# A nanobody at the surface of GreA

The target is transcription elongation factor GreA from Candidatus Dojkabacteria bacterium.

Target sequence: MARKKAQKDEELIQMTQASYDELVKELEFRKTTERENIAKEISAARELGDLSENHAYTVAMEKKDINENRISDLESLIKNVQIVKTSSSTSLVTIGSKVQITNLKTKKSREVTLTGSEQTEAADPSEGKVSKDSPIGSAILNARKGDIVHVKLPIGTVEYKIDKVA

Starting nanobody, numbered sequentially along the chain: EVQLVESGGGLVQTGGSLRLSCTASGSISSFAAMGWYRQVPGTQYELVAGIRSDGKTKYEDSVKGRFTISRDNAKNTLYLQMNSLKPEDTGMYYCAGTKGDFGPDSWGQGTQVTVSS

Here is the predicted structure of the unmutated complex.
């Protein structure tokens, strides 16, 4: 359920142009180079004889299935993308982003840095780090400057506005 | 800074009970609220239960009626009584405390709860 930001009826996925380009690049590689490599592996394995007990053939066919499944996933993902502007002032929140958030009730602000899933002092004020899996981290990941996010905390559900992304 | 250490996790069969404890190195009365989160690694933390400094509690819908959060300020300890456990309750359970407007400010290292069918 996509309540972290406005989700369309078609569940569009917002990402930066750079992230989109990386997905397209992977898709192109898998549709061309990787398919050709796998086809060569299959052909080579067939030349070894008895296909029913041929380990090389089995491995090559498994590679084919994995590659084709990933291609299908990428095509579906790319079809449902909404490209959003990226800049130091309008950037999407990603791993590594420094994000200024403001509590809408108290009007207090704080800067946090979004990190990966590592077990860190997620609530370490001296470092200001929050993991992408933490309550605040998961709420701001893939959000953008100007968004209001809702975070379930022990005190209750809190609303934060994202003021800056760097 | 207040350190939080969870204990009381373990392996239990469906329908069983566990009591989690979270002991603080300092006064828990300094927290505006405390709570328990759970996570299967690689997924988001889910708030299971929260308790405010005024004693008001909140629970995630799937655990209402089965779990009870409580605290003892004199012992600097937060508790989670878990009854009628189900396999879907399996996960790493974390104690967390919130002092300010940007919580949680303190987290424990977690205690594993595994519920077998």
């Amino acid at each position: 359920m996509a309540r972290k930001k406005a989700q369309k009826d078609e569940e569009l996925i917002q990402m930066t142009q750079a992230s989109y380009d990386e997905l397209v690049k992977e898709l192109e590689f898998r549709k061309t180079t990787e398919r050709e490599n796998i086809a060569k592996e299959i052909s080579a394995a067939r030349e070894l004889g008895d296909l029913s007990e041929n380990h090389a053939y089995t491995v090559a066919m498994e590679k084919k299935d994995i590659n084709e499944n990933r291609i299908s996933d990428l095509e579906s993902l790319i079809k449902n993308v909404q490209i959003v502007k990226t800049s130091s002032s309008t950037s999407l929140v990603t791993i590594g982003s420094k994000v200024q958030i403001t509590n809408l009730k108290t009007k207090k602000s704080r800067e946090v840095t979004l990190t990966g899933s590592e077990q860190t002092e997620a609530a370490d004020p001296s470092e200001g780090k929050v993991s992408k899996d933490s309550p605040i981290g998961s709420a701001i990941l893939n959000a953008r400057k100007g968004d209001i996010v809702h975070v379930k905390l022990p005190i209750g559900t809190v609303e934060y506005k994202i003021d800056k992304v760097a | 800074e207040v350190q939080l250490v969870e204990s009381g996790g373990g392996l239990v069969q469906t329908g069983g009970s566990l009591r989690l404890s979270c002991t603080a190195s300092g006064s828990i009365s300094s927290f505006a609220a405390m709570g328990w989160y759970r996570q299967v690694p690689g997924t988001q933390y889910e708030l299971v239960a929260g308790i405010r400094s005024d004693g008001k509690t909140k629970y995630e819908d799937s655990v209402k009626g089965r779990f009870t959060i409580s605290r003892d300020n004199a012992k600097n300890t937060l508790y989670l009584q878990m009854n009628s456990l189900k396999p879907e309750d399996t996960g790493m359970y974390y104690c967390a405390g919130t002092k300010g407007d940007f919580g949680p400010d303190s987290w424990g290292q977690g205690t594993q709860v595994t519920v077998s069918s």

All structures and binding effects described here were computed, and none was measured in an experiment.

## CDR1 and the target's P154 and I155

For the first mutant, A33P, the predicted effect was strongly negative. The nanobody's A33, in CDR1, had rested against target P154 and I155, but with proline the model could not place the binder reliably. The ring may have crowded that loop or constrained the CDR1 backbone. The starting design remained the template, the best design so far and the basis for the next mutant.

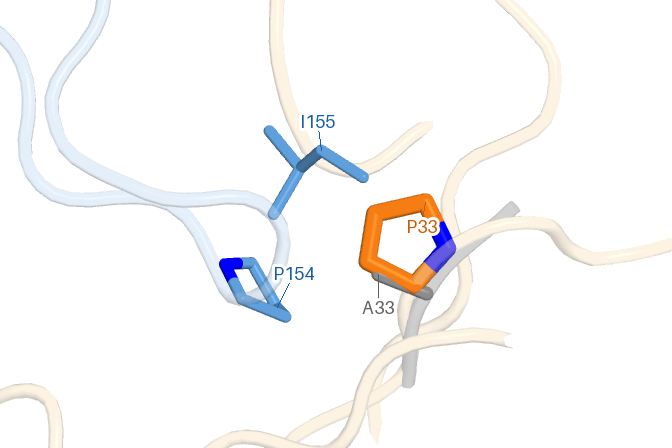
A33P overlaid on the earlier pose near target P154 and I155, with the old side chain gray, the new one orange and target residues blue. Only one of the repeated predictions is pictured each time, with dashes for its possible hydrogen bonds; some don't hold up in repeat predictions, and the text doesn't count them.

A32V+D105Y was computed to be highly unfavorable. A32 had only grazed target I155, and D105 in CDR3 had lightly touched target R110 and P125. The mutant had no dependable binding mode, so added bulk and lost charge could not be separated as causes.

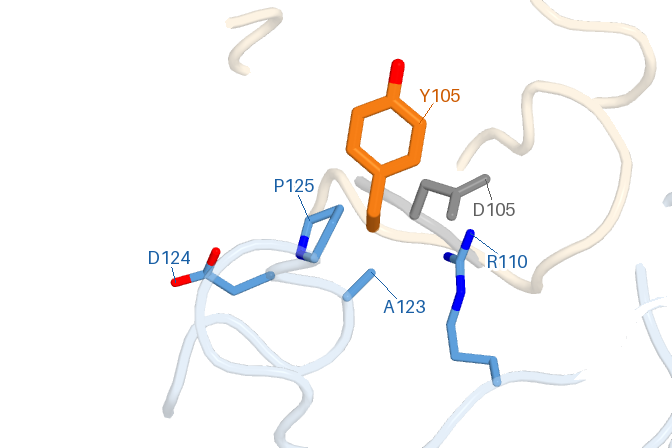
D105Y overlaid near target R110, A123, D124 and P125.

With G35N, predicted binding was much weaker, and the placement became uncertain. G35 in CDR1 had just reached target P154, so asparagine may have put a polar side chain where there was little room for one.

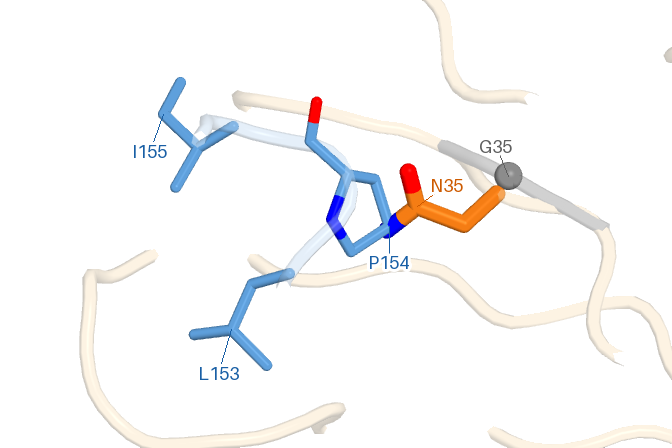
G35N overlaid near target L153, P154 and I155.

## The CDR3 and CDR1 contact surfaces

P104G+S106D, both in CDR3, was predicted to destabilize the complex severely and gave no reliable structure. P104 had skimmed target A123, P135 and L153, while S106 had no consistent partner. Losing proline could have loosened the loop, though the added charge might also have mattered.

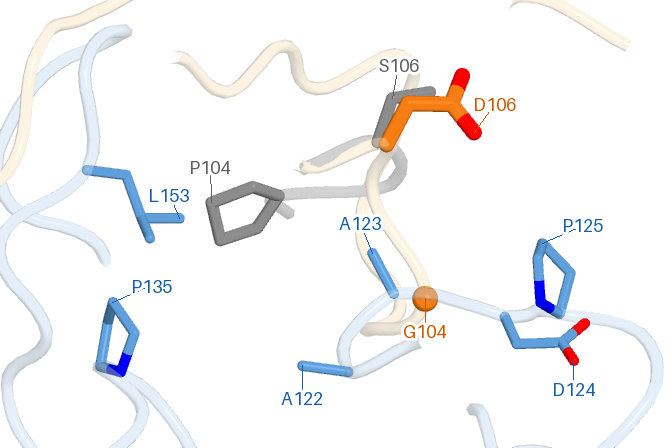
P104G+S106D overlaid near target A123, P125, P135 and L153.

A33G had a positive predicted effect and became the template. Alanine's packing against target P154 and I155 gave way to a light touch, and framework W107 lost contact with target A122. Lost contacts do not explain a gain, but removing the methyl group may have let the target loop settle more comfortably.

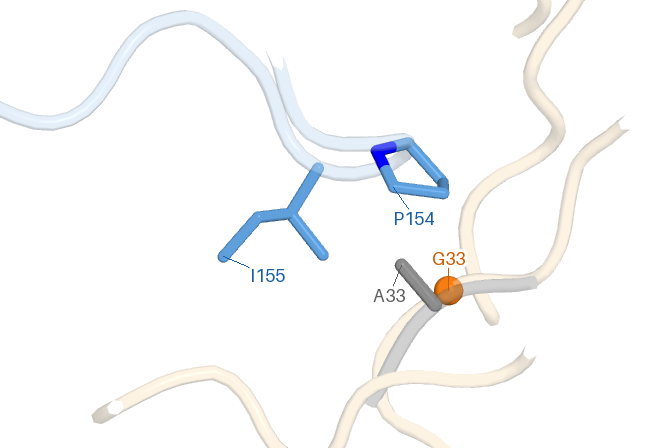
A33G beside target P154 and I155.

A32T+G103N was computed to be favorable, and both changes were carried forward. T32 touched target I155 as lightly as alanine had. In CDR3, G103 had only brushed target I136, L153 and Y160, whereas asparagine lay against I136 and hydrogen bonded to its backbone and to target S134.

Other contacts shifted too. Binder K58 gained a hydrogen bond to target T157. Binder D101 lost its salt bridge to target K108 but gained a hydrogen bond to the target's own N103 and contact with V158, while binder F102 left target I101 and K108. The asparagine was the more obvious contributor, although this mutant could not divide the credit.

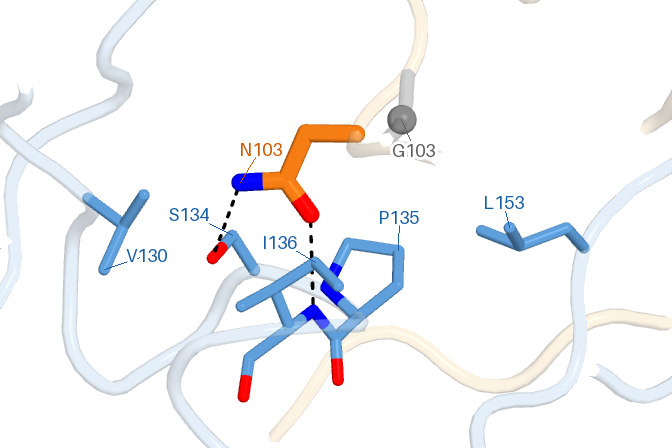
G103N among target V130, S134, P135, I136 and L153.

G33I made predicted binding far weaker. The glycine's faint contact with target P154 and I155 was replaced by no trustworthy arrangement at all. With glycine ahead of alanine, and proline and isoleucine far behind, this position appeared short of space.

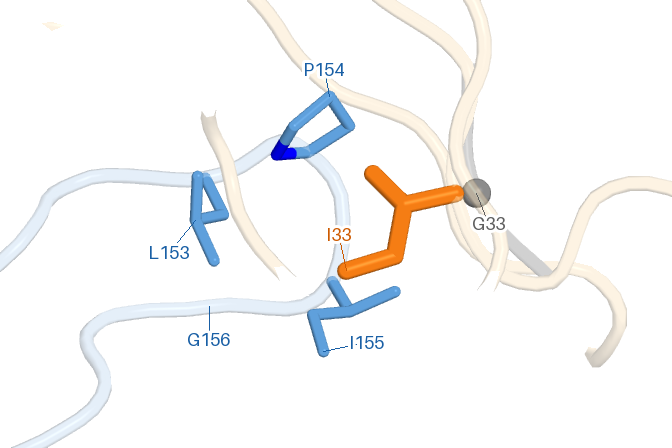
G33I overlaid near target L153, P154, I155 and G156.

## The pocket around CDR3, and neighboring CDR2

F102Y had a large negative predicted effect, leaving the complex poorly defined. In the template, F102 nestled among target R110, V112, V130 and I136. Tyrosine adds only a hydroxyl, which may have lacked a hydrogen bonding partner in this mostly nonpolar pocket.

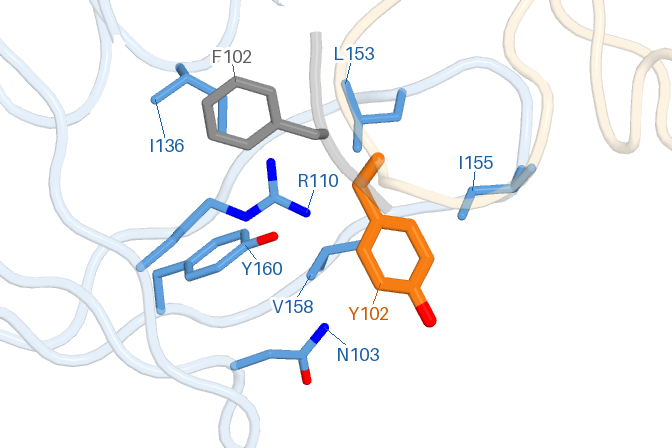
F102Y overlaid near target R110, I136, L153 and Y160.

The model found I51G+F102L very unfavorable. Position 51 in CDR2 grazed target P154 before and after. L102 kept target R110 and I136 but no longer reached V112 or V130, and binder P104 came away from target P135. Leucine may have underfilled the pocket, but removing isoleucine could also have weakened the nanobody's fold.

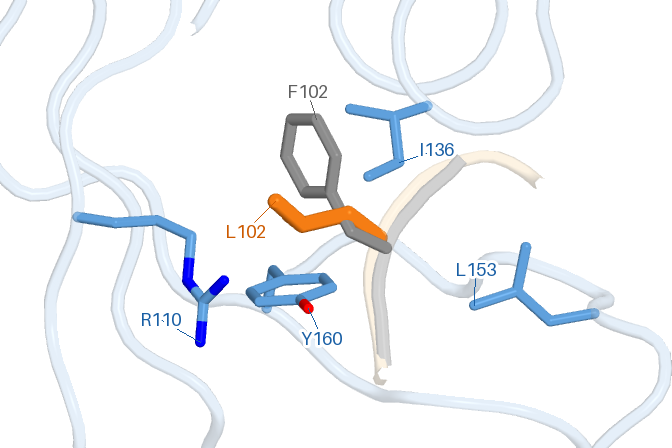
F102L beside target R110, I136, L153 and Y160.

K58F was predicted to stabilize the complex and became the new template. This CDR2 position traded a hydrogen bond with target T157 for packing against I155 and G156, while binder D101 lost contact with target V158. An exposed hydrogen bond competes with water, so covering a nonpolar patch with a ring was plausibly worth more.

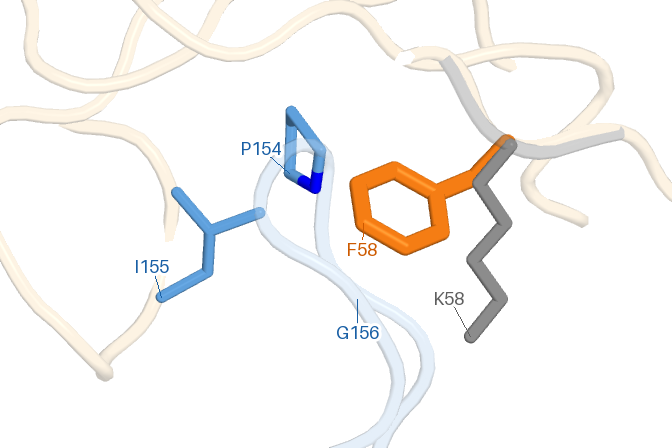
K58F beside target P154, I155 and G156.

Predicted binding was much weaker with N103A in the binder. Alanine gave up the hydrogen bonds to target S134 and the I136 backbone, retaining only a slight touch on I136. Binder D101 also lost its salt bridge to target R110 and a hydrogen bond to Y160, and P104 left target P135. This suggested that the asparagine helped position the surrounding CDR3 loop.

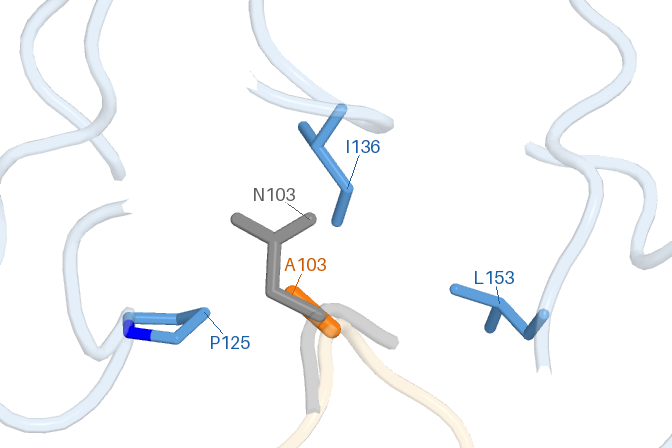
Binder N103A near target P125, I136 and L153.

R52Y in CDR2 was computed to be unfavorable. Both arginine and tyrosine leaned on target I155, so the contacts did not explain the decline.

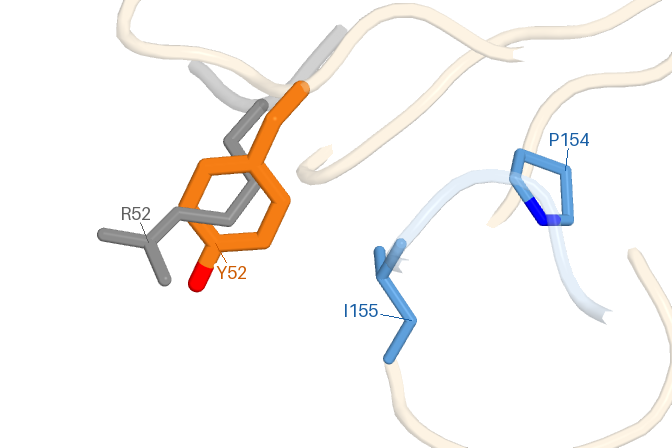
R52Y beside target P154 and I155.

The binder change N103L was predicted to destabilize the complex greatly. Leucine met target L153 instead of bonding to S134 and the I136 backbone. Binder D101 lost a hydrogen bond to target Y160, F102 lost target V130, and P104 lost target P135. Leucine is close to asparagine in size, so together with alanine it pointed to a need for the polar amide.

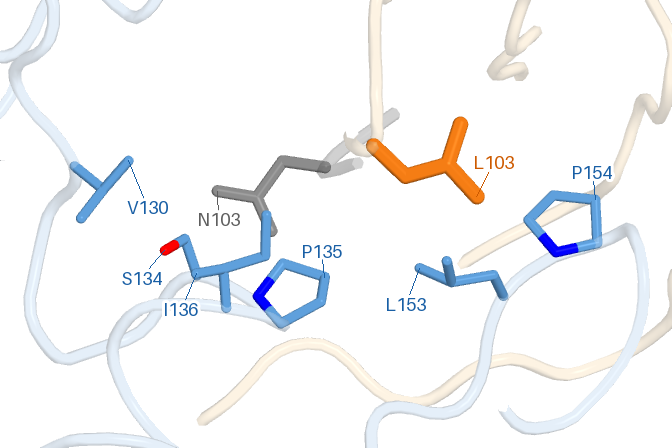
Binder N103L among target S134, P135, I136 and L153.

F102W left predicted binding about the same, and the template kept phenylalanine. Tryptophan preserved the contacts with target R110, V112, V130 and I136 and added I101 and Y160, while binder D101 regained target V158. The extra contacts brought no clear benefit, but room for a larger ring suggested that size alone had not been tyrosine's problem.

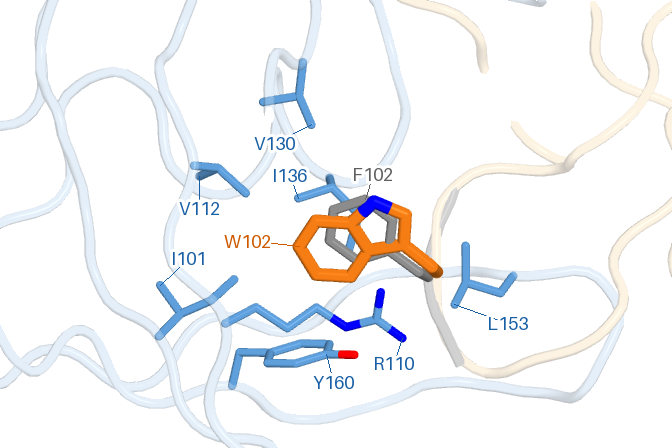
F102W among target I101, R110, V112, V130, I136 and Y160.

## Around the target's P154 loop and Y160

For T98D, the predicted effect was sharply negative, with no convincing docked structure. Binder T98 had sat against target P154. A carboxylate there would probably have shed water without finding a compensating partner on the proline ring.

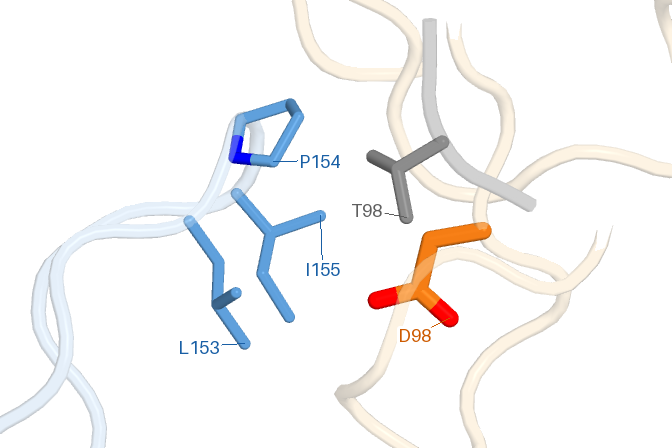
T98D near target L153, P154 and I155.

T32G+G100R was computed to be strongly unfavorable. Both positions, in CDR1 and CDR3 respectively, still only brushed target I155. Binder W107 gained target A123, but D101 lost its salt bridge to target R110 and a hydrogen bond to Y160, and P104 lost target P135. The damage appeared indirect, perhaps through altered loop shape, and could not be assigned to either change.

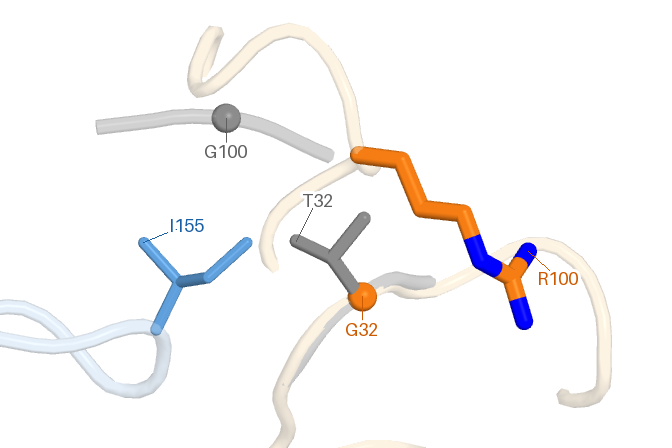
T32G+G100R near target I155.

Y59F was essentially neutral in the prediction and was not kept. Neither residue at this CDR2 position made lasting contact with the target, consistent with the hydroxyl mattering little.

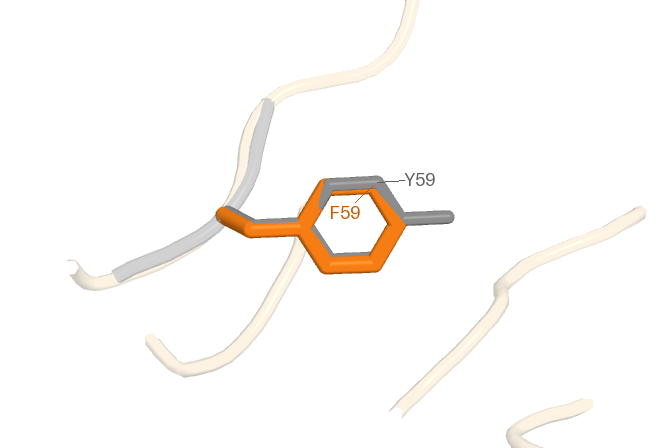
Y59F, with no target residue close enough to be drawn.

G35D+D101F gave far weaker predicted binding and no reliable placement. G35 had grazed target P154, while D101 had hydrogen bonded to target N103 and Y160 and formed a salt bridge with R110. Either crowding the proline with a charge or removing that polar network could have been responsible.

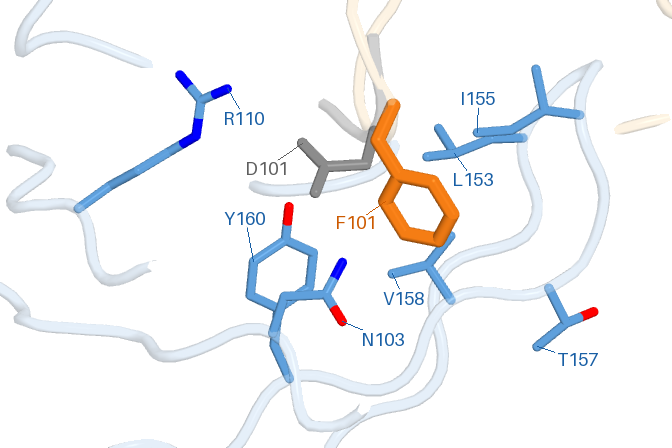
D101F overlaid near target N103, R110, V158 and Y160.

## The whole interface

The best design carried A32T+A33G+K58F+G103N. Its predicted binding was much stronger than that of the starting nanobody, and its interface was modelled with confidence.

Final sequence: EVQLVESGGGLVQTGGSLRLSCTASGSISSFTGMGWYRQVPGTQYELVAGIRSDGKTFYEDSVKGRFTISRDNAKNTLYLQMNSLKPEDTGMYYCAGTKGDFNPDSWGQGTQVTVSS

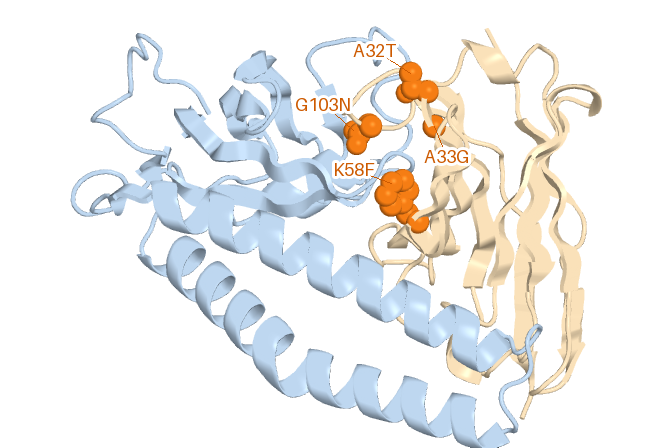
The final complex, with the target pale blue, the binder pale orange and side chains that differ from the start shown as orange spheres.

Around the target's P154 to G156 loop, the predictions favor small residues close in and nonpolar packing alongside. That means glycine at binder positions 33 and 35, threonine rather than aspartate at 98, and phenylalanine at 58, with arginine preferred to tyrosine at 52.

In CDR3, they favor phenylalanine or tryptophan at 102 for the pocket lined by target R110, V112, V130 and I136, and asparagine at 103 to bond with target S134 and the I136 backbone. Binder D101 supplies polar contacts to target N103, R110 and Y160, and P104 rests on target P135, although neither was changed alone.

The framework completes the modelled interface, though it was not varied. Binder Y37, L47 and W107 between them cover target P135 and K152 to P154, Y45 pairs its backbone with target D133, Q44 meets target S138, and E60 forms a salt bridge with target K152.

The predictions argue against bulk at binder 33 or 35, negative charge against target P154, tyrosine at binder 102, and nonpolar replacements for the binder's N103.